Side-chain replacements in a nanobody against a HicB-like antitoxin

The target was a bacterial HicB-like antitoxin of toxin-antitoxin system domain-containing protein.

Target sequence: MIDLPYSLVIEATEDPTFFGFYSPELEGFTGVGHSVEDCLYQARWGMREHVELLRGRSLPVPPESPDPVVTLRNESRPSVA

Starting nanobody, numbered sequentially along the chain: EVQLLESGGGEVQPGGSLRLSCAASGFTFRNYAMSWYRQAPGKQREWVSTIYPFGRAKYAESVKGRFTISRDNAKNTLYLQMSSLRAEDTAVYYCAKARTWYSAGPPNEGYDYWGQGTLVTVKP

Predicted complex (target, then binder):
């Protein structure tokens, strides 16, 4: 069972030990991990921290997803300089 | 140990351009969001821009459209391309490293290492 309050996108790269993640529901929430499981671990901690920080500053907290989805996809990079 | 060394500051006329660099070492650069902050004399340090590990960038309203943050993960280097410079851009500019592999909460928080800074002076 996925134990996340919001949906998560995990992005794989050509490096099998380098993944990115973000949530489409949480602006500003993003990170990296060394595996899909590490991204899930980091996201569990990070989403709770994100909500607590918004509350501590009396900022709007997005409503929790009724059916959170974890999506694994290849990274979508605009360009490399 | 984490080291951040800013360079590229100097004097410039209004409307001019400058490119700042930050050489980073002592950590796996590509894993961390990186930011530029600035501090004008007598003012509090203010957030300028952040670039996330996968290249997404955010900017303070005061610099949007004039400054471009970028990173080169192969060279462990952060950049700030500044253009259309104004007198209010005069400040010491600092490179900063995020505390952890993720960013949470308001977008300009969670930075725990700074360099010594590089001075940018825009002449009146």
């Amino acid at each position: 069972m996925i134990d996340l309050p919001y949906s998560l996108v995990i992005e794989a790269t050509e490096d099998p030990t380098f993944f990115g993640f973000y949530s489409p529901e949480l602006e500003g929430f993003t990170g990296v991990g060394h595996s899909v499981e590490d991204c899930l671990y980091q996201a569990r901690w990070g989403m709770r921290e994100h909500v607590e920080l918004l509350r501590g500053r009396s900022l709007p907290v997005p409503p929790e997803s009724p059916d959170p989805v974890v999506t694994l996809r290849n990274e979508s990079r605009p360009s490399v300089a | 140990e984490v080291q951040l060394l800013e360079s590229g500051g100097g004097e410039v006329q209004p409307g001019g351009s400058l490119r700042l660099s930050c050489a980073a070492s002592g950590f796996t650069f590509r894993n961390y969001a990186m930011s530029w902050y600035r501090q004008a004399p007598g003012k509090q340090r203010e957030w300028v821009s952040t670039i996330y590990p996968f290249g997404r960038a955010k900017y303070a309203e005061s610099v949007k459209g004039r400054f471009t943050i970028s990173r080169d993960n192969a060279k462990n280097t952060l950049y700030l391309q500044m253009s259309s410079l104004r007198a209010e851009d005069t400040a010491v500019y600092y490179c900063a490293k995020a505390r952890t592999w993720y960013s949470a909460g308001p977008p300009n928080e969670g930075y725990d290492y700074w360099g010594q800074g590089t001075l940018v002076t825009v002449k009146p």

All structures and effects described here were computed, and none was measured in an experiment.

The first candidate carried p.Tyr102Phe + p.Gly105Ala in the nanobody's CDR3. Tyr102 had rested against target Phe21, Gly46 and Glu49 and hydrogen-bonded to that glutamate, while the Gly105 backbone had bonded to target His50. Predicted affinity fell relative to the starting design, which remained the reference, meaning the best design so far. The complex could not be modelled reliably, so the missing hydroxyl and the added methyl group were only possible causes.

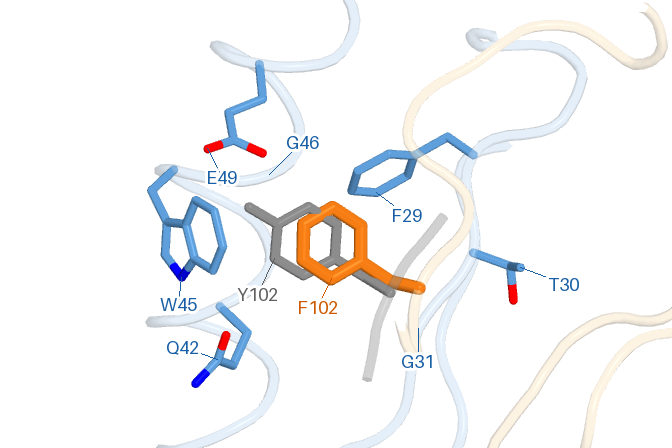
Binder p.Tyr102Phe near target Gln42, Gly46 and Glu49, with the old side chain gray, the new one orange and target residues blue. Only one of the repeated predictions is pictured each time, with dashes for its possible hydrogen bonds; the text follows the consensus of the predictions, so the two can differ.

Next came p.Phe54Leu + p.Pro106Met. Phe54, in CDR2, had covered target Glu11, Thr13, Phe18, Phe19, Gly20 and Glu75, and Pro106, in CDR3, had touched target Leu59. The modelled interaction got much stronger, and this candidate became the reference. Leu54 kept target Glu11, Thr13, Phe18 and Gly20, while Met106 reached target His50, Leu53 and Leu54. Binder Tyr52 gained a hydrogen bond to the target Gly28 backbone, although binder Ala104 and Gly105 let go of target His50. Better nonpolar packing at either replaced position could have been responsible.

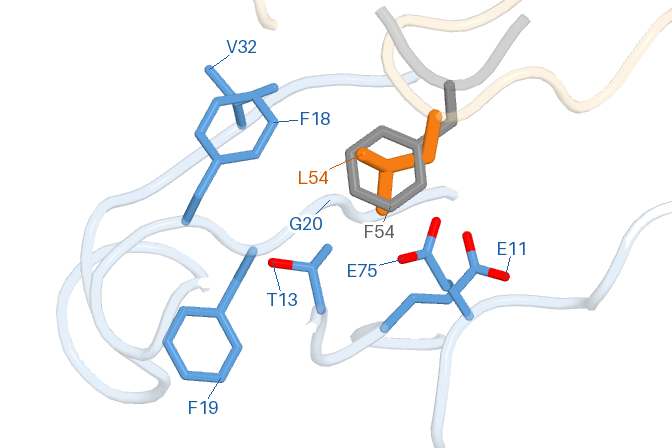
Binder p.Phe54Leu among target Glu11, Thr13, Phe18 and Gly20.

The third candidate was p.Trp101Pro + p.Met106Pro + p.Pro107Ser. Trp101 had lain against target Val32 with a backbone hydrogen bond to target Gly31. Met106 had contacted target His50, Leu53 and Leu54, and Pro107 had lacked a lasting partner. Predicted affinity increased, and all three replacements entered the reference. The new residues made little or no contact, but binder Tyr102 moved its hydrogen bond from target Glu49 to Gln42, and binder Ser103 bonded to target His50. Relocating the prolines probably reshaped CDR3, outweighing losses that included binder Tyr52's bond to target Gly28.

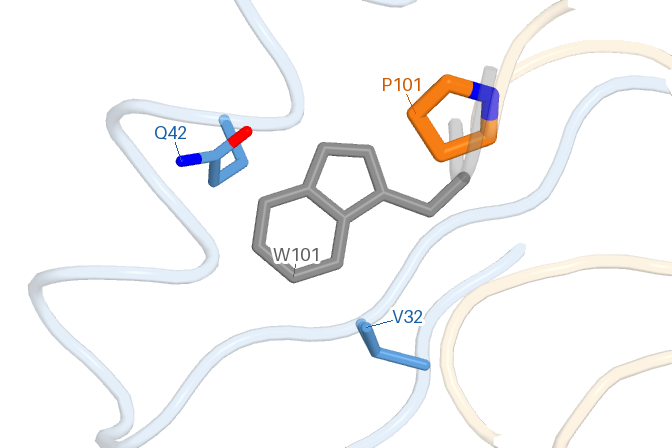
Binder p.Trp101Pro with target Val32 and Gln42.

With p.Asn31Val + p.Leu54Arg + p.Ser103Gln, every CDR changed. Asn31 had touched target Val32, Leu54 had occupied the patch around target Phe18 and Gly20, and Ser103 had bonded to target His50. The combination was computed to be strongly unfavorable and gave no trustworthy binding geometry. Arginine and glutamine may have been too long for their sites, but no contacts were available to confirm that.

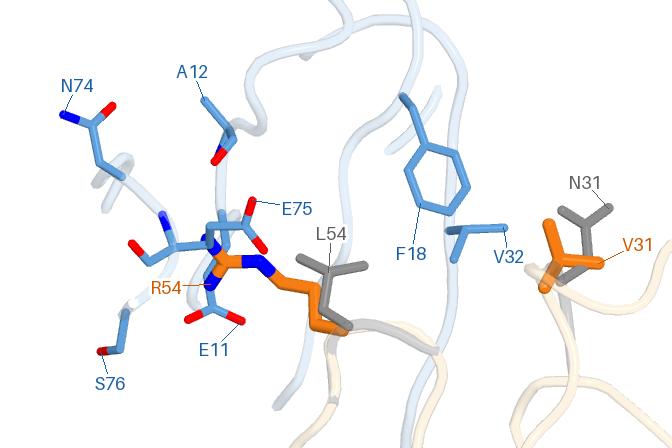
Binder p.Leu54Arg + p.Asn31Val, laid onto the reference pose, near target Glu11, Phe18 and Val32.

On its own, p.Leu54Phe put the aromatic ring back where leucine had contacted target Glu11, Thr13, Phe18 and Gly20. Predicted affinity fell sharply. The ring kept target Glu11 and Gly20 but traded Thr13 and Phe18 for Phe21 and Tyr22, and binder Tyr52 lost contact with target Gly28. A compact, branched side chain apparently fitted these target strands better than a broad ring.

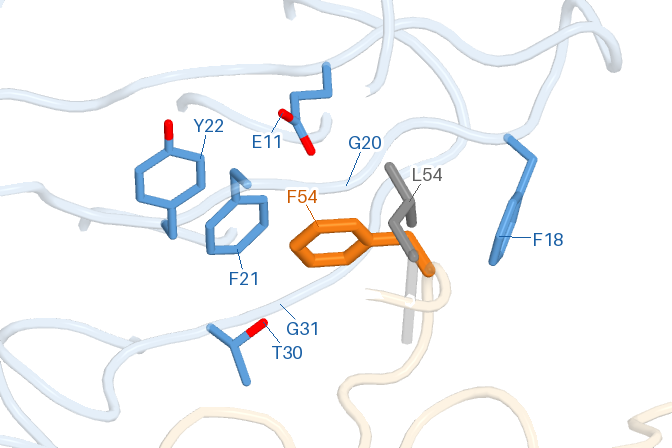
Binder p.Leu54Phe beside target Glu11, Gly20, Phe21 and Tyr22.

Another candidate combined p.Arg30Tyr + p.Leu54Gly + p.Glu109Asp. Arg30, in CDR1, had formed a salt bridge with target Asp15 and leaned on target Phe18. Leu54 had filled the neighboring patch, and Glu109 had paired with target Arg57. The modelled interaction got far weaker, and the nanobody could not be placed with confidence. Removing a charge, emptying a packing site and shortening an acidic side chain could each have contributed.

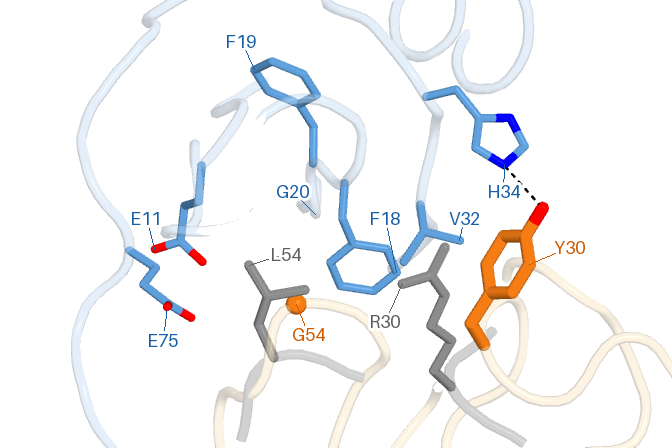
Binder p.Leu54Gly + p.Arg30Tyr with target Glu11, Phe18 and Gly20.

The pair p.Arg30Val + p.Asn31Met was confined to CDR1, where Arg30 had engaged target Asp15 and Phe18, and Asn31 target Val32. A large decrease in predicted affinity followed. Val30 still touched target Phe18 and Met31 still touched target Val32, but the salt bridge was gone. That loss was the likeliest cause, although a cost from methionine could not be excluded.

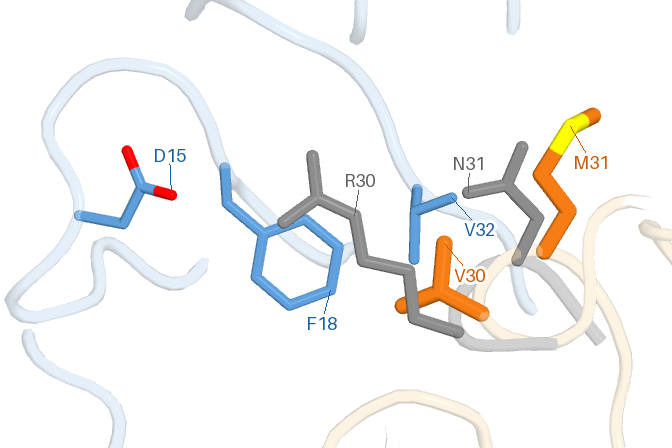
Binder p.Arg30Val + p.Asn31Met facing target Asp15, Phe18 and Val32.

In CDR3, p.Gly110Asp replaced a glycine that had only grazed target Arg57. Predicted affinity rose substantially, and Asp110 was carried forward in the reference. It formed a salt bridge with that helical arginine, which binder Glu109 already engaged. No other contacts changed, so the gain probably came directly from placing more negative charge beside a positive group able to serve several partners.

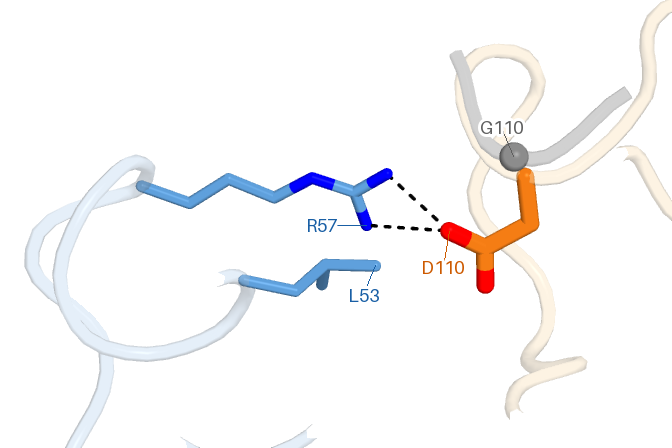
Binder p.Gly110Asp near target Leu53 and Arg57.

Nearby, p.Ser107Gln lengthened a residue that had made only glancing contact with target Arg57. Predicted affinity was essentially unchanged, so the reference kept serine. Gln107 reached target Leu59, but binder Glu109 went from a salt bridge to simple contact with target Arg57, and the like-charged binder Arg99 came close to that arginine. The added packing and poorer electrostatics may have cancelled out.

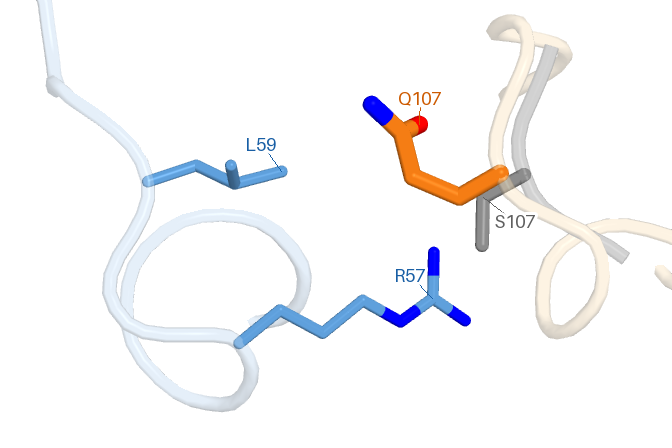
Binder p.Ser107Gln alongside target Arg57 and Leu59.

The next candidate was p.Asn31Gln + p.Tyr52Asn + p.Ser103Val. Asn31 had contacted target Val32, Tyr52 had lain over target Gly28 and Thr30, and Ser103 had hydrogen-bonded to target His50. This set was computed to be highly unfavorable. Gln31 kept its predecessor's contact and Asn52 bonded to target Thr30, while Val103 merely brushed target Gly28 and Thr30. The new hydrogen bond seemingly could not make up for losing the aromatic ring, the serine hydroxyl or both.

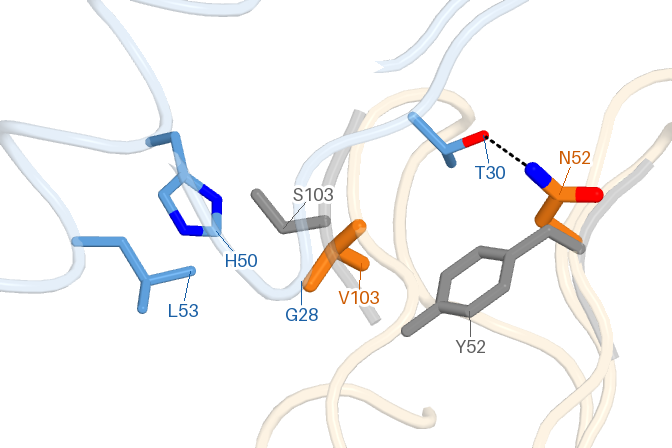
Binder p.Ser103Val + p.Tyr52Asn with target Gly28, Thr30 and His50.

The replacement p.Leu54Phe then recurred, now with Asp110 present and with leucine still covering target Glu11, Thr13, Phe18 and Gly20. The modelled interaction got weaker. The ring again shifted toward target Phe21 and Tyr22, and binder Tyr102 exchanged packing against target Gln42 for Phe29. Seeing the same ring shift in both backgrounds supported a local shape preference for leucine.

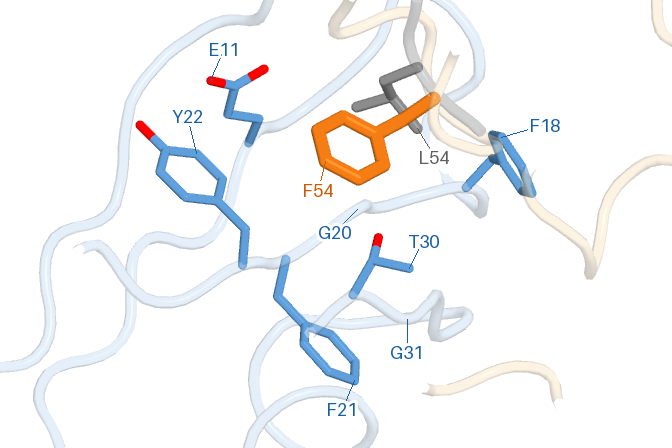
Binder p.Leu54Phe amid target Glu11, Phe18, Phe21 and Tyr22.

After that came p.Arg30Leu + p.Tyr102Val + p.Ala104Pro. Arg30 had held target Asp15 and Phe18. Tyr102 had contacted target Gln42 and Gly46, hydrogen-bonding to the former, and the backbones of Tyr102 and Ala104 had bonded to those of target Thr30 and Gly28, respectively. Predicted affinity decreased greatly, and no dependable model of the complex emerged. Proline has no amide hydrogen and could have disrupted the backbone pairing, though the lost charge and ring were also plausible causes.

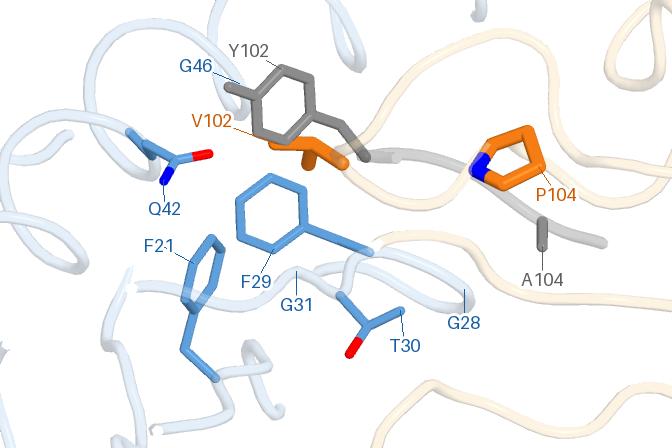
Binder p.Tyr102Val + p.Ala104Pro by target Gly28, Thr30, Gln42 and Gly46.

The single replacement p.Thr100Lys changed a CDR3 threonine that had rested against target Glu49. It was computed to be very unfavorable. Lys100 did form a salt bridge with that glutamate, but binder Tyr102 lost its hydrogen bond and packing with target Gln42 and turned to target Glu49 and Phe29. The long lysine probably disturbed the tyrosine's seating, at a cost greater than the new charge pair returned.

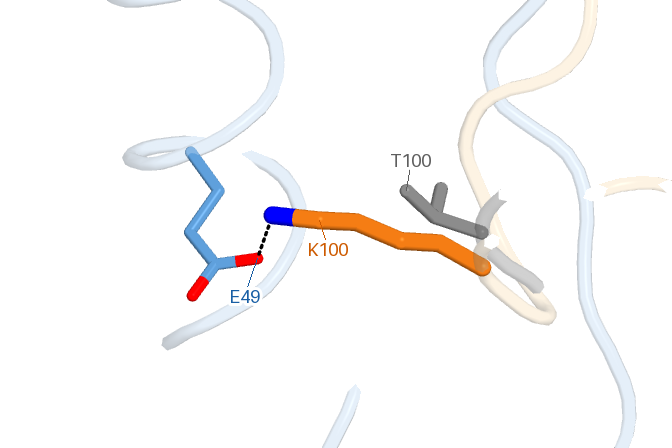
Binder p.Thr100Lys opposite target Glu49.

With p.Arg30Phe, only the arginine that had bridged to target Asp15 and touched target Phe18 was altered. Predicted affinity fell. Phe30 preserved the contact with target Phe18 but could not pair with the aspartate, and binder Tyr102 lost its packing against target Gln42. In line with the earlier candidates at position 30, this suggested that nonpolar contact was no substitute for the positive charge.

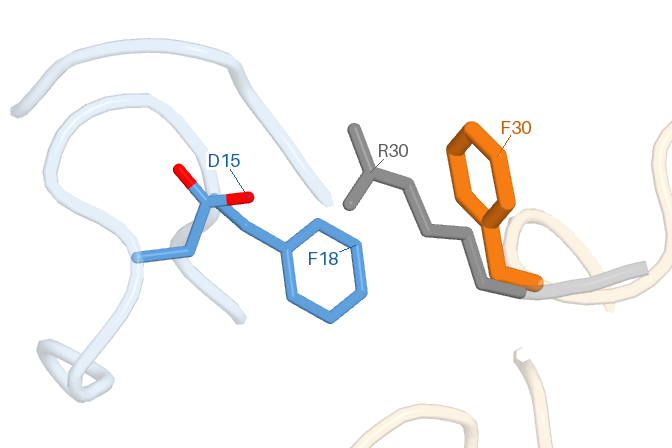
Binder p.Arg30Phe next to target Asp15 and Phe18.

In p.Leu54Ser + p.Ser103Met, the outgoing leucine had covered target Glu11, Thr13, Phe18 and Gly20, and the outgoing serine had bonded to target His50. The modelled interaction became much weaker. Ser54 hydrogen-bonded to target Glu11 but left the rest of the patch, while Met103 lay against target His50, Leu53 and Leu54 without a hydrogen bond. Either exchange, packing for a polar bond or the reverse, could have caused the decline.

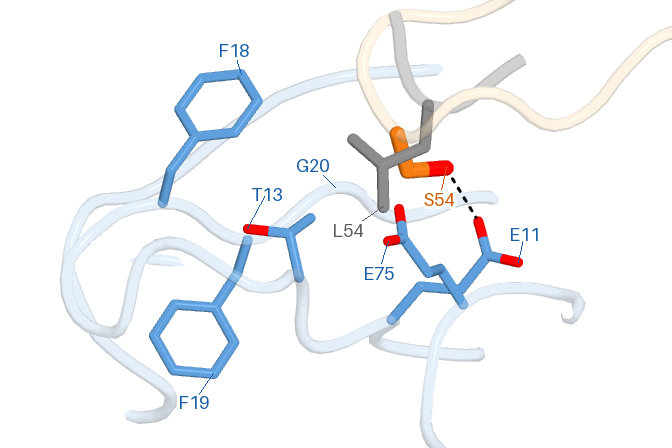
Binder p.Leu54Ser over target Glu11, Thr13, Phe18 and Gly20.

A further candidate carried p.Pro53Met + p.Arg56Asp + p.Ser107Ile. In CDR2, Pro53 had touched target Val32 and Arg56 target Tyr22, while Ser107 had skimmed target Arg57. Predicted affinity fell steeply. Met53 spread across target Thr30, Gly31 and Val32, Asp56 found no stable partner, and Ile107 scarcely reached target Leu59. Losing the arginine's contact or the proline's restraint on the loop may have outweighed the extra packing.

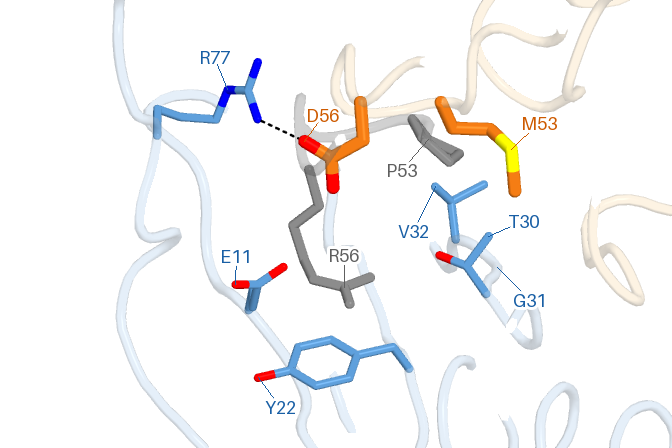
Binder p.Pro53Met + p.Arg56Asp near target Tyr22, Thr30, Gly31 and Val32.

The replacement p.Ser103Thr added a methyl group to the serine that had bonded to target His50. It was computed to be about neutral, and serine stayed in the reference. Thr103 retained the hydrogen bond and added packing against target His50 and Leu53. The hydroxyl therefore seemed to matter more than the extra nonpolar surface.

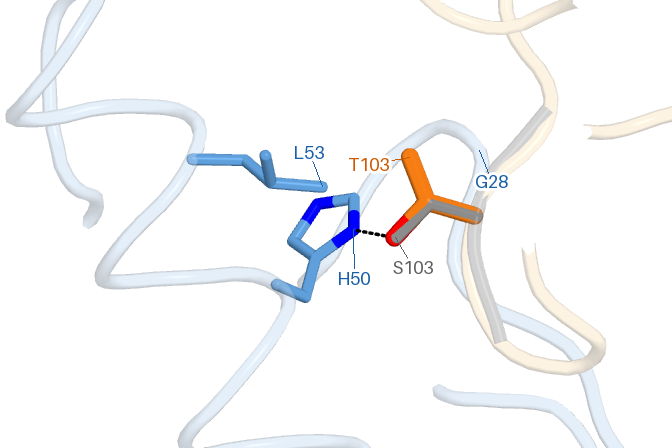
Binder p.Ser103Thr with target Gly28, His50 and Leu53.

The combination p.Thr100His + p.Tyr102Ser + p.Asp110Lys lay entirely within CDR3. Thr100 had touched target Glu49, Tyr102 had engaged target Thr30, Gln42 and Gly46, and Asp110 had paired with target Arg57. Predicted affinity decreased by a wide margin, and the binding geometry was too uncertain to interpret. Repulsion between lysine and the target arginine was a reasonable suspect, as was removal of the tyrosine ring, but neither was isolated.

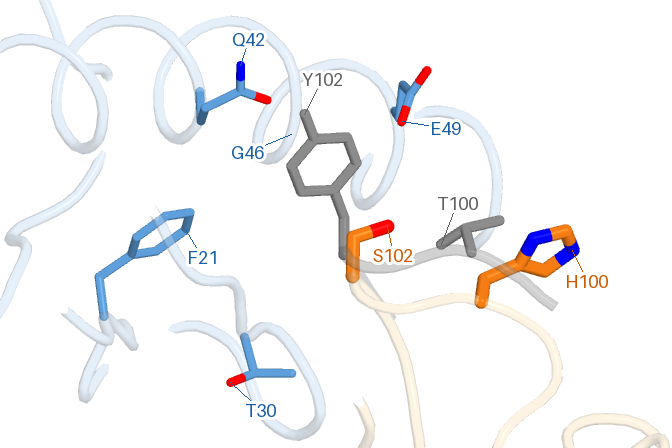
Binder p.Tyr102Ser + p.Thr100His beside target Thr30, Gln42, Gly46 and Glu49.

The best design overall was the reference carrying p.Phe54Leu + p.Trp101Pro + p.Pro107Ser + p.Gly110Asp, with position 106 back at its starting proline. Its interface was modelled with confidence, and its predicted affinity was far above that of the starting nanobody.

Its sequence was: EVQLLESGGGEVQPGGSLRLSCAASGFTFRNYAMSWYRQAPGKQREWVSTIYPLGRAKYAESVKGRFTISRDNAKNTLYLQMSSLRAEDTAVYYCAKARTPYSAGPSNEDYDYWGQGTLVTVKP

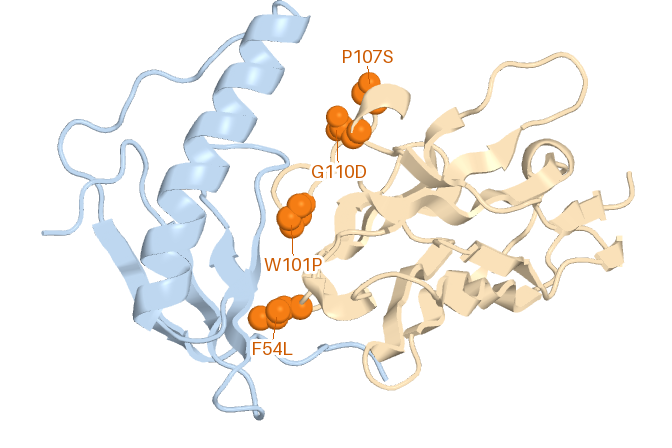
The whole final complex, with the target pale blue, the binder pale orange and side chains that differ from the start as orange spheres.

Taken together, the predictions favored complementary charges at specific sites: binder Arg30 against target Asp15, and acidic residues at binder positions 109 and 110 against target Arg57. At binder position 54 they favored a medium-sized aliphatic side chain, leucine, over the patch formed by target Glu11, Thr13, Phe18 and Gly20. In CDR3 they favored Tyr102 seated against target Gln42, a small hydroxyl residue at 103 for target His50, and backbone pairing of positions 102 and 104 with target Thr30 and Gly28, in a loop containing Pro101 and Ser107.

Supporting contacts, never tested singly, came from binder Asn31 and Pro53 on target Val32, binder Tyr52 on target Gly28 and Thr30, binder Arg56 on target Tyr22, and a salt bridge from binder Lys58 to target Glu27.

The predictions argued most directly against phenylalanine at binder position 54, loss of the charge at 30, and lysine in place of the compact Thr100. Very small or charged residues at 54, replacement of Tyr102 and loss of the hydroxyl at 103 also looked worth avoiding, although that evidence came only from combinations.